Designing a Binder for a Pectinesterase Inhibitor Domain

The surface this binder covers is a stretch of helices, with leucine, isoleucine, phenylalanine and methionine side chains set among lysines and other polar residues. It belongs to a pectinesterase inhibitor domain-containing protein from Brassica cretica. Every structure and outcome here comes from computation, and none has been measured.

Target sequence: MDKKASHGIELPLRDCIKLYTDGKDYLNQALKNVKSSNYRNASVHLSAALDAPTTCETGFKETIHKKSPVAKVNKALFQKILIPLAFSNMM

Starting binder, a 93-residue miniprotein with four helices: DDDDARFRRLKRRHADRLKKYGDDDGPANLRRFFERVARHVFGDEDVDFFADLFEDFLRGDEEAYRELKRFFRKYAKEFADYFYEDFLDFFFQ

Computed backbone of the complex, before any changes:
Amino acid sequence: MDKKASHGIELPLRDCIKLYTDGKDYLNQALKNVKSSNYRNASVHLSAALDAPTTCETGFKETIHKKSPVAKVNKALFQKILIPLAFSNMM
Amino acid sequence: DDDDARFRRLKRRHADRLKKYGDDDGPANLRRFFERVARHVFGDEDVDFFADLFEDFLRGDEEAYRELKRFFRKYAKEFADYFYEDFLDFFFQ
């Protein structure tokens, strides 16, 4: 069994799942904004969605003082959000 | 006009955000992710051209910013459709 069986990370990982759920909602809102040409609100919601990977990493740093077991996922999520954010900001 | 100020602001914000994750391959990662978008919008043959343009923008090339902005605005519907339909599935599935 992989990272889910690792000890001492259950609480911060559970917090990250909640953060991802909230982030997905912000992303859903932003993508609807983009579809309706509301690029200013899209930028706001995309910027809010960046809080999920950021806060998730902070929670692990405060708990185990190291990179989280999902650090690569958080980096990818953060960087992927920057693409529609650049689009929205250039419109 | 505000275009030069907007470019400087976008350049700084993207650079700061890439530093937040603290690795040298942030621009390469963003290029790789943008290649998926470009492939969907423009097809396989033009992917490298648009990905080079996006990567140059990330490095602070002002001409690349202007060209990228022109293409985003010209193909806004195609980009918006891709982001709406496919982007969340990539992240959360």

Each round makes mutations in the incumbent, the best binder so far, and is compared with it. The mutations come in pairs, so an outcome belongs to both. Target residues are always marked as such, and all others are the binder's.

Round 1. Problem: What happens on mutating phenylalanine 54 to threonine and arginine 73 to tryptophan? Solution: Predicted binding is sharply reduced, and the starting design stays. In that design, Phe54 on helix 3 rests against target Ile83, while Arg73 on helix 4 hydrogen-bonds to the backbone of target Met90 and Met91. Threonine offers less nonpolar surface, and tryptophan lacks arginine's flexible reach. Either might matter, but the variant has no reliable pose to inspect.

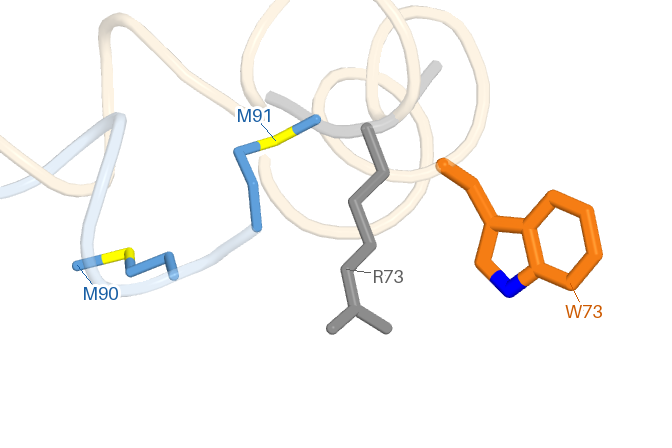
Arginine 73 to tryptophan, overlaid on the earlier pose, with the old side chain gray, the new one orange, and target Met90 and Met91 blue. Only one of the repeated predictions is pictured each time, with dashes for its possible hydrogen bonds; the text goes by what most predictions agree on, which may be fewer bonds.

Round 2. Problem: How do phenylalanine 54 to histidine and phenylalanine 79 to tyrosine fare? Solution: The predicted effect is strongly negative, with no dependable placement of the binder. The original rings touch target Ile83 and target Phe87, respectively. Both replacements stay aromatic but add polar atoms, which may be costly to bury against hydrocarbon.

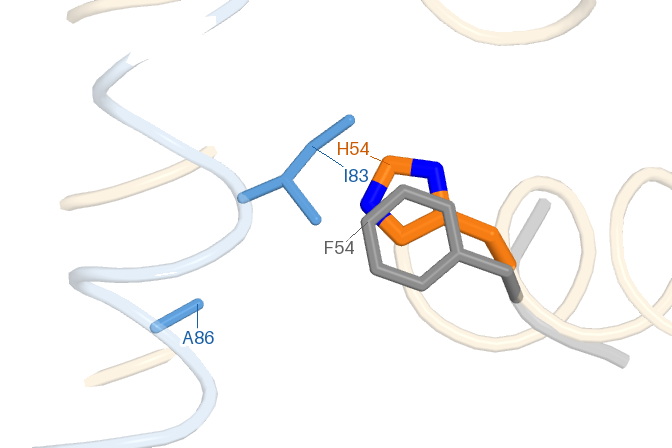
Phenylalanine 54 to histidine, beside target Ile83 and Ala86.

Round 3. Problem: What about leucine 30 to arginine with phenylalanine 54 to isoleucine? Solution: The pair is predicted to impair binding severely, again leaving the pose uncertain. Leu30 on helix 2 lies against target Gln79 and Leu82, where a charge may be unwelcome. Isoleucine keeps position 54 nonpolar but gives up the ring's breadth.

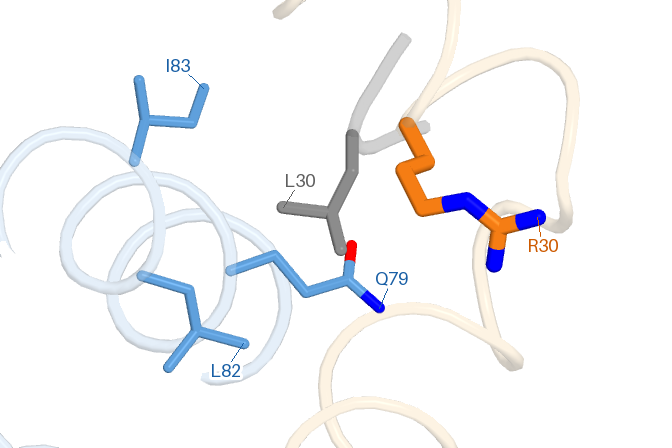
Leucine 30 to arginine, superimposed on the earlier pose, with target Gln79, Leu82 and Ile83.

Round 4. Problem: What follows from phenylalanine 57 to valine and phenylalanine 79 to valine? Solution: This is computed to be highly unfavorable, and no trustworthy complex emerges. Phe57 meets target Met90, and Phe79 meets target Phe87. The much shorter valines could leave gaps at the interface or within the binder itself.

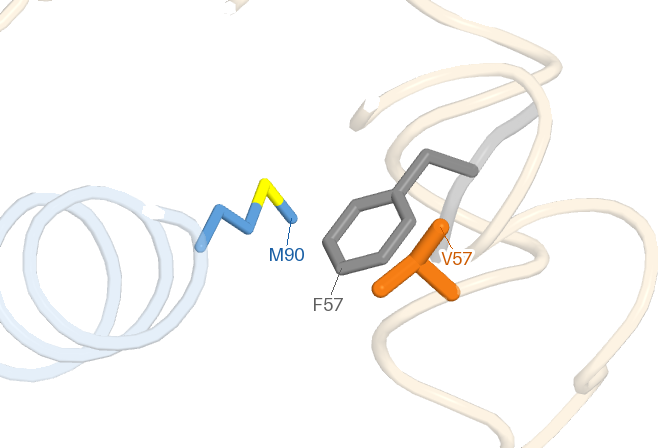
Phenylalanine 57 to valine, near target Met90.

Round 5. Problem: How does the binder take leucine 30 to phenylalanine and phenylalanine 34 to alanine? Solution: Predicted binding is reduced, so neither is kept. The new ring at 30 retains target Gln79 and Leu82 and adds target Phe78, but Ala34 hardly reaches target Ile83, which Phe34 covered. Asn29 also loses its hydrogen bond to target Gln79. The added bulk apparently fails to offset these losses.

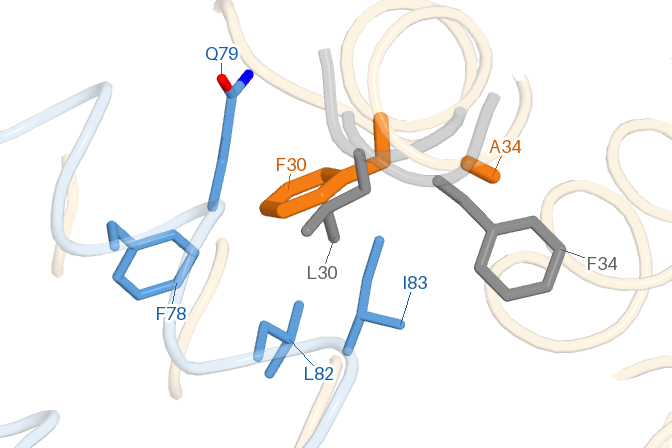
Leucine 30 to phenylalanine and phenylalanine 34 to alanine, with the old binder overlaid on the new pose, by target Phe78, Gln79, Leu82 and Ile83.

Round 6. Problem: And leucine 68 to glutamate with phenylalanine 79 to valine? Solution: The predicted effect is heavily negative, and the pose cannot be trusted. Leu68 is among the residues surrounding target Met90, whose side chain offers a carboxylate no countercharge. Valine again withdraws the ring that met target Phe87.

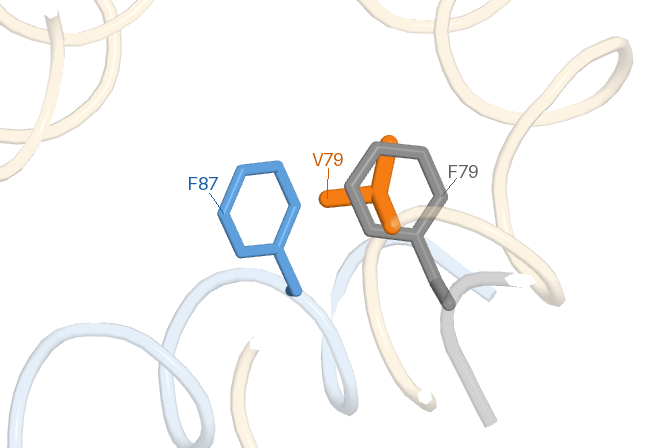
Phenylalanine 79 to valine, next to target Phe87.

Round 7. Problem: What comes of asparagine 29 to glutamate and phenylalanine 72 to tyrosine? Solution: Together they are predicted to impair binding. Glu29 preserves the hydrogen bond to target Gln79 and adds a salt bridge to target Lys75. Tyr72 keeps target Phe87 but trades target Met90 for target Tyr39 and Met91, and Arg73 loses its bond to the target Met90 backbone. The looser hold on that methionine may outweigh the new charge pair.

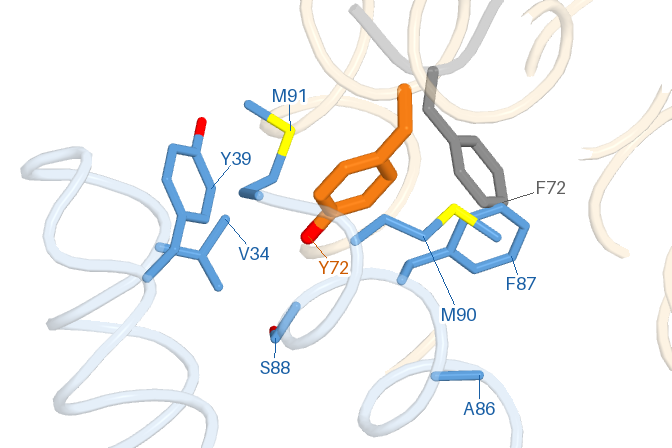
Phenylalanine 72 to tyrosine, among target residues including Tyr39, Phe87, Met90 and Met91.

Round 8. Problem: What do arginine 6 to tyrosine and phenylalanine 92 to histidine do at the binder's two ends? Solution: Predicted binding is greatly reduced. Arg6 only grazed target Asn89, and Phe92 leaned on target Lys24, while neither replacement holds a lasting contact. The binder shifts, parting Arg17 from target Leu50 and Tyr21 from target Asn74. The modest local losses do not readily explain so large an effect.

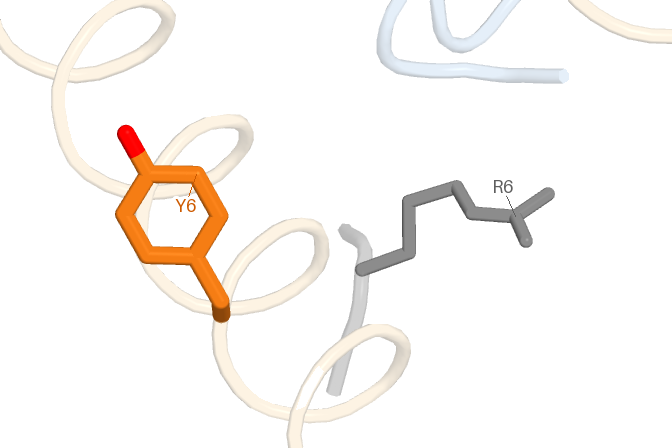
Arginine 6 to tyrosine, with the old binder overlaid on the new pose and no target residue near enough to draw.

Round 9. Problem: How about phenylalanine 72 to tryptophan with phenylalanine 83 to leucine? Solution: The combination is computed to be very unfavorable, and the starting design remains the incumbent. Like tyrosine, Trp72 moves off target Met90 toward target Tyr39 and Met91. Phe83 spanned target Ile83, Pro84 and Phe87, whereas leucine reaches only the proline, suggesting that this patch needs a broad side chain.

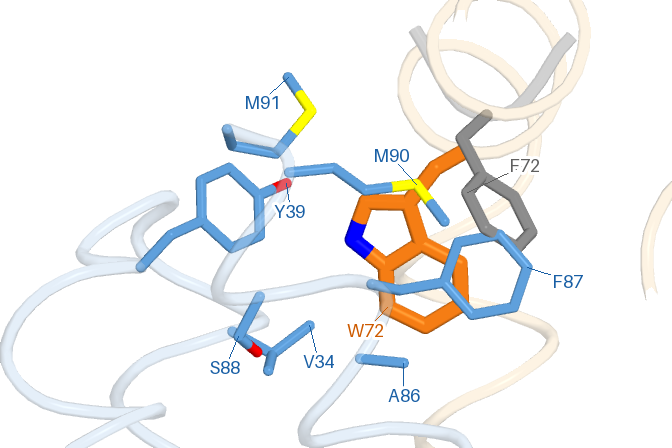
Phenylalanine 72 to tryptophan, with nearby target residues including Tyr39, Phe87, Met90 and Met91.

Round 10. Problem: What results from tyrosine 21 to phenylalanine and phenylalanine 33 to glutamate? Solution: Predicted binding is improved, and this variant becomes the incumbent. Without its hydroxyl, the ring at 21 on helix 1 keeps target Glu57, Asn74, Lys75 and Phe78 and adds target Pro53 and Thr54, perhaps seating more snugly. Its backbone also hydrogen-bonds to target Lys61. Phe33 lay against target Ala76, Gln79 and Lys80; glutamate gives up the alanine, touches target Ile83 and forms a salt bridge with the lysine. Either mutation could drive the gain.

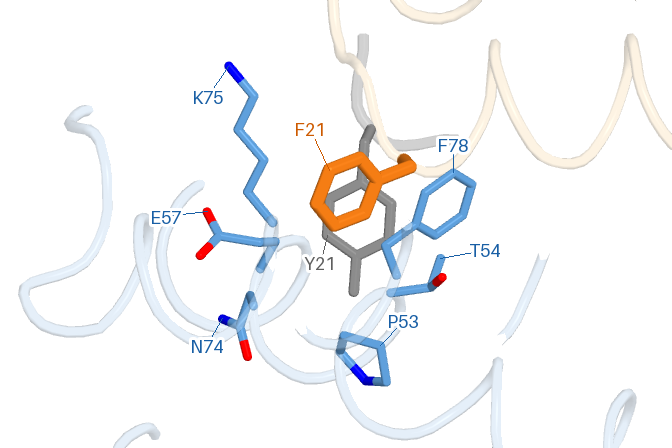
Tyrosine 21 to phenylalanine, with the old binder overlaid on the new pose, amid target Pro53, Thr54, Glu57, Asn74, Lys75 and Phe78.

Round 11. Problem: Where do leucine 30 to methionine and tyrosine 65 to arginine lead? Solution: The predicted effect is negative, so the incumbent holds. Methionine touches the same target residues as leucine: Gln79, Leu82 and Ile83. Arg65, however, only brushes target Met90, which the tyrosine ring lay against. Uncovering that methionine is a plausible cost, though Arg17 also loses a hydrogen bond to target Ser47.

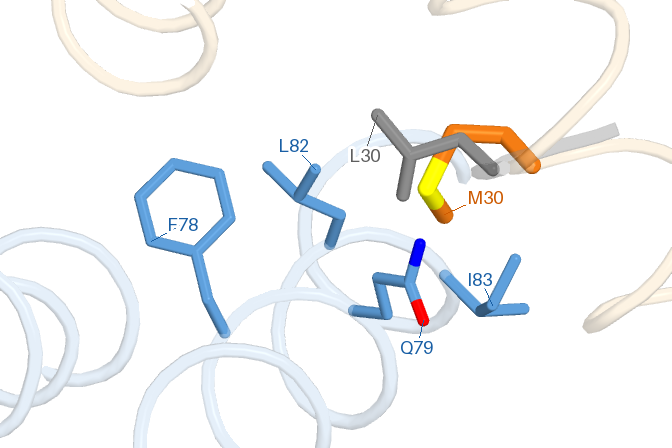
Leucine 30 to methionine, alongside target Phe78, Gln79, Leu82 and Ile83.

Round 12. Problem: What is the effect of phenylalanine 72 to isoleucine and phenylalanine 83 to tyrosine? Solution: They are predicted to impair binding badly and are dropped. Ile72 still meets target Phe87 and Met90, but Tyr83 keeps only target Pro84, losing target Ile83 and Phe87 just as leucine did. Since a smaller side chain and a more polar one both lose these partners, the site may need phenylalanine's particular fit.

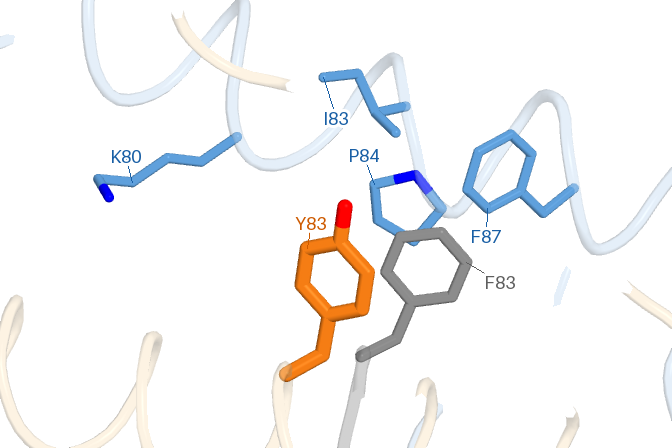
Phenylalanine 83 to tyrosine, facing target Lys80, Ile83, Pro84 and Phe87.

Round 13. Problem: How do histidine 14 to leucine and phenylalanine 87 to leucine play out? Solution: The pair is computed to be favorable, and both are carried forward. Leu14 gives up target Ala86 but stays on target Leu82, a natural partner for a nonpolar side chain. Leu87 keeps target Leu27 and Leu31 and exchanges target Pro84 for target Lys80. On helix 1, Arg13 gains a hydrogen bond to target Asn89 and Arg17 to the backbone of target Ser47, hinting that the helix settles better.

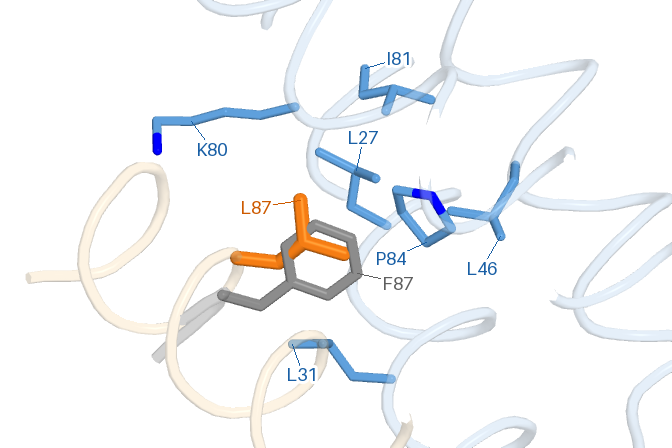
Phenylalanine 87 to leucine, among target residues including Leu27, Leu31, Lys80 and Pro84.

Round 14. Problem: What happens with glycine 26 to isoleucine and asparagine 29 to aspartate? Solution: Predicted binding is essentially unchanged, and the incumbent stays. Glycine had no stable contact, whereas Ile26 reaches target Lys75, Phe78 and Gln79. Asp29 turns a faint contact with target Lys75 into a salt bridge. The contacts do not explain the lack of gain, although exposed salt bridges often contribute little.

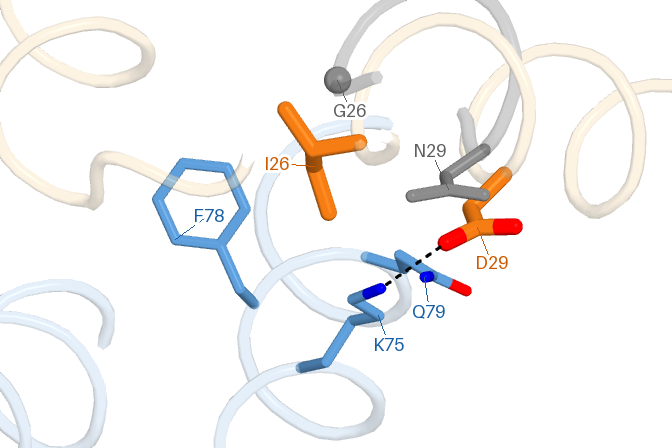
Glycine 26 to isoleucine and asparagine 29 to aspartate, near target Lys75, Phe78 and Gln79.

Round 15. Problem: What about leucine 18 to valine with lysine 20 to arginine? Solution: The predicted effect is neutral, and neither is adopted. Valine touches target Phe78 as leucine did. Arginine stays on target Thr54 and adds a salt bridge to target Asp51. Both conserve the original chemistry, which may be why so little changes.

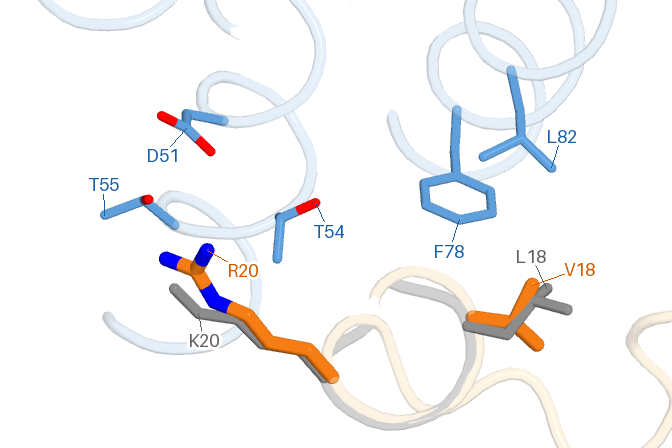
Leucine 18 to valine and lysine 20 to arginine, with target residues including Asp51, Thr54 and Phe78.

Round 16. Problem: How does the design respond to leucine 87 to phenylalanine and phenylalanine 91 to arginine? Solution: Predicted binding stays about level, leaving the incumbent in place. The restored ring at 87 keeps target Leu27 and Leu31 but not target Lys80. Arg91 abandons target Leu27, Leu77 and Ile81 and merely skims target Asn28. That so much packing can go suggests this end of helix 4 is forgiving.

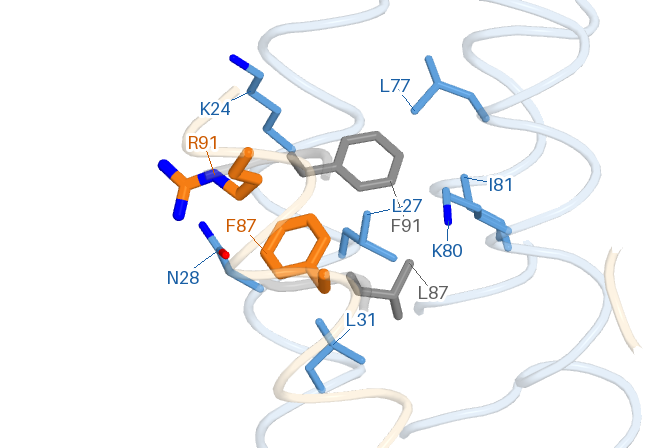
Leucine 87 to phenylalanine and phenylalanine 91 to arginine, by target residues including Leu27, Asn28, Leu31, Leu77 and Ile81.

Round 17. Problem: What do tyrosine 84 to phenylalanine and leucine 88 to alanine bring? Solution: They are computed to make little difference and are not kept. Phe84 retains target Leu31 and swaps target Lys35 for the nonpolar target Ala30 and Val34. Ala88 loses leucine's contact with target Leu31. The changes may cancel, or both may be minor.

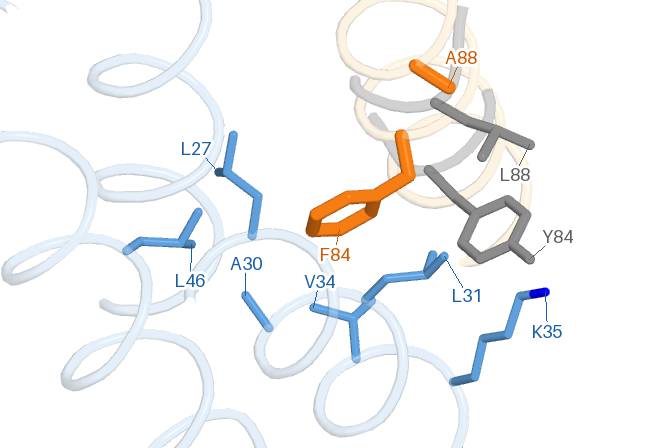
Tyrosine 84 to phenylalanine and leucine 88 to alanine, beside target residues including Ala30, Leu31, Val34 and Lys35.

The best design overall comes from round 13. It differs from the start by Leu14, Phe21, Glu33 and Leu87, and its predicted binding is greatly improved, with a confidently modelled interface.

Final sequence: DDDDARFRRLKRRLADRLKKFGDDDGPANLRREFERVARHVFGDEDVDFFADLFEDFLRGDEEAYRELKRFFRKYAKEFADYFYEDLLDFFFQ

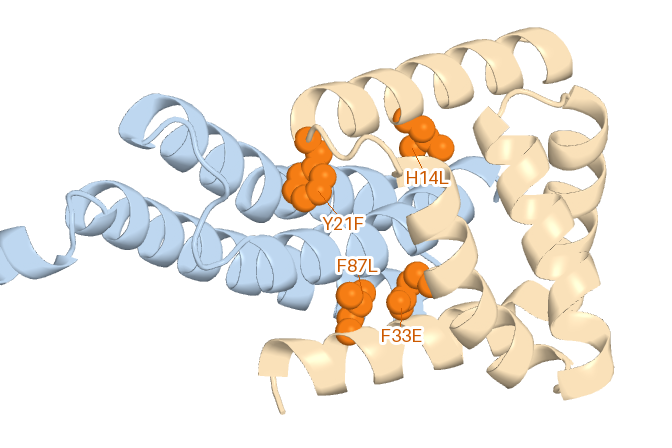
The whole final complex, with the target pale blue, the binder pale orange and the mutated side chains as orange spheres.

What does this target want? The predictions favor a close-fitting nonpolar cover over target Ile83, Phe87 and Met90. Phenylalanines at binder positions 34, 54, 57, 72, 79 and 83 supply it, helped by Leu30, Tyr65 and Leu68, with Arg73 bonding to the target's terminal backbone. Every pair that alters this group lowers predicted binding, although no mutation is tested alone. It seems best to avoid shrinking these side chains, adding polar atoms or charge to the nonpolar ones, or enlarging the ring at 72.

Around that center, the predictions favor leucine at 14 against target Leu82, phenylalanine at 21 between target Pro53 and Phe78, and glutamate at 33 opposite target Lys80. Arg13 and Arg17 provide hydrogen bonds near target Ser47, and either leucine or phenylalanine appears to suit position 87. Positions 84, 88 and 91 look tolerant, while added salt bridges to target Lys75 or Asp51 bring no predicted gain in the pairs tried.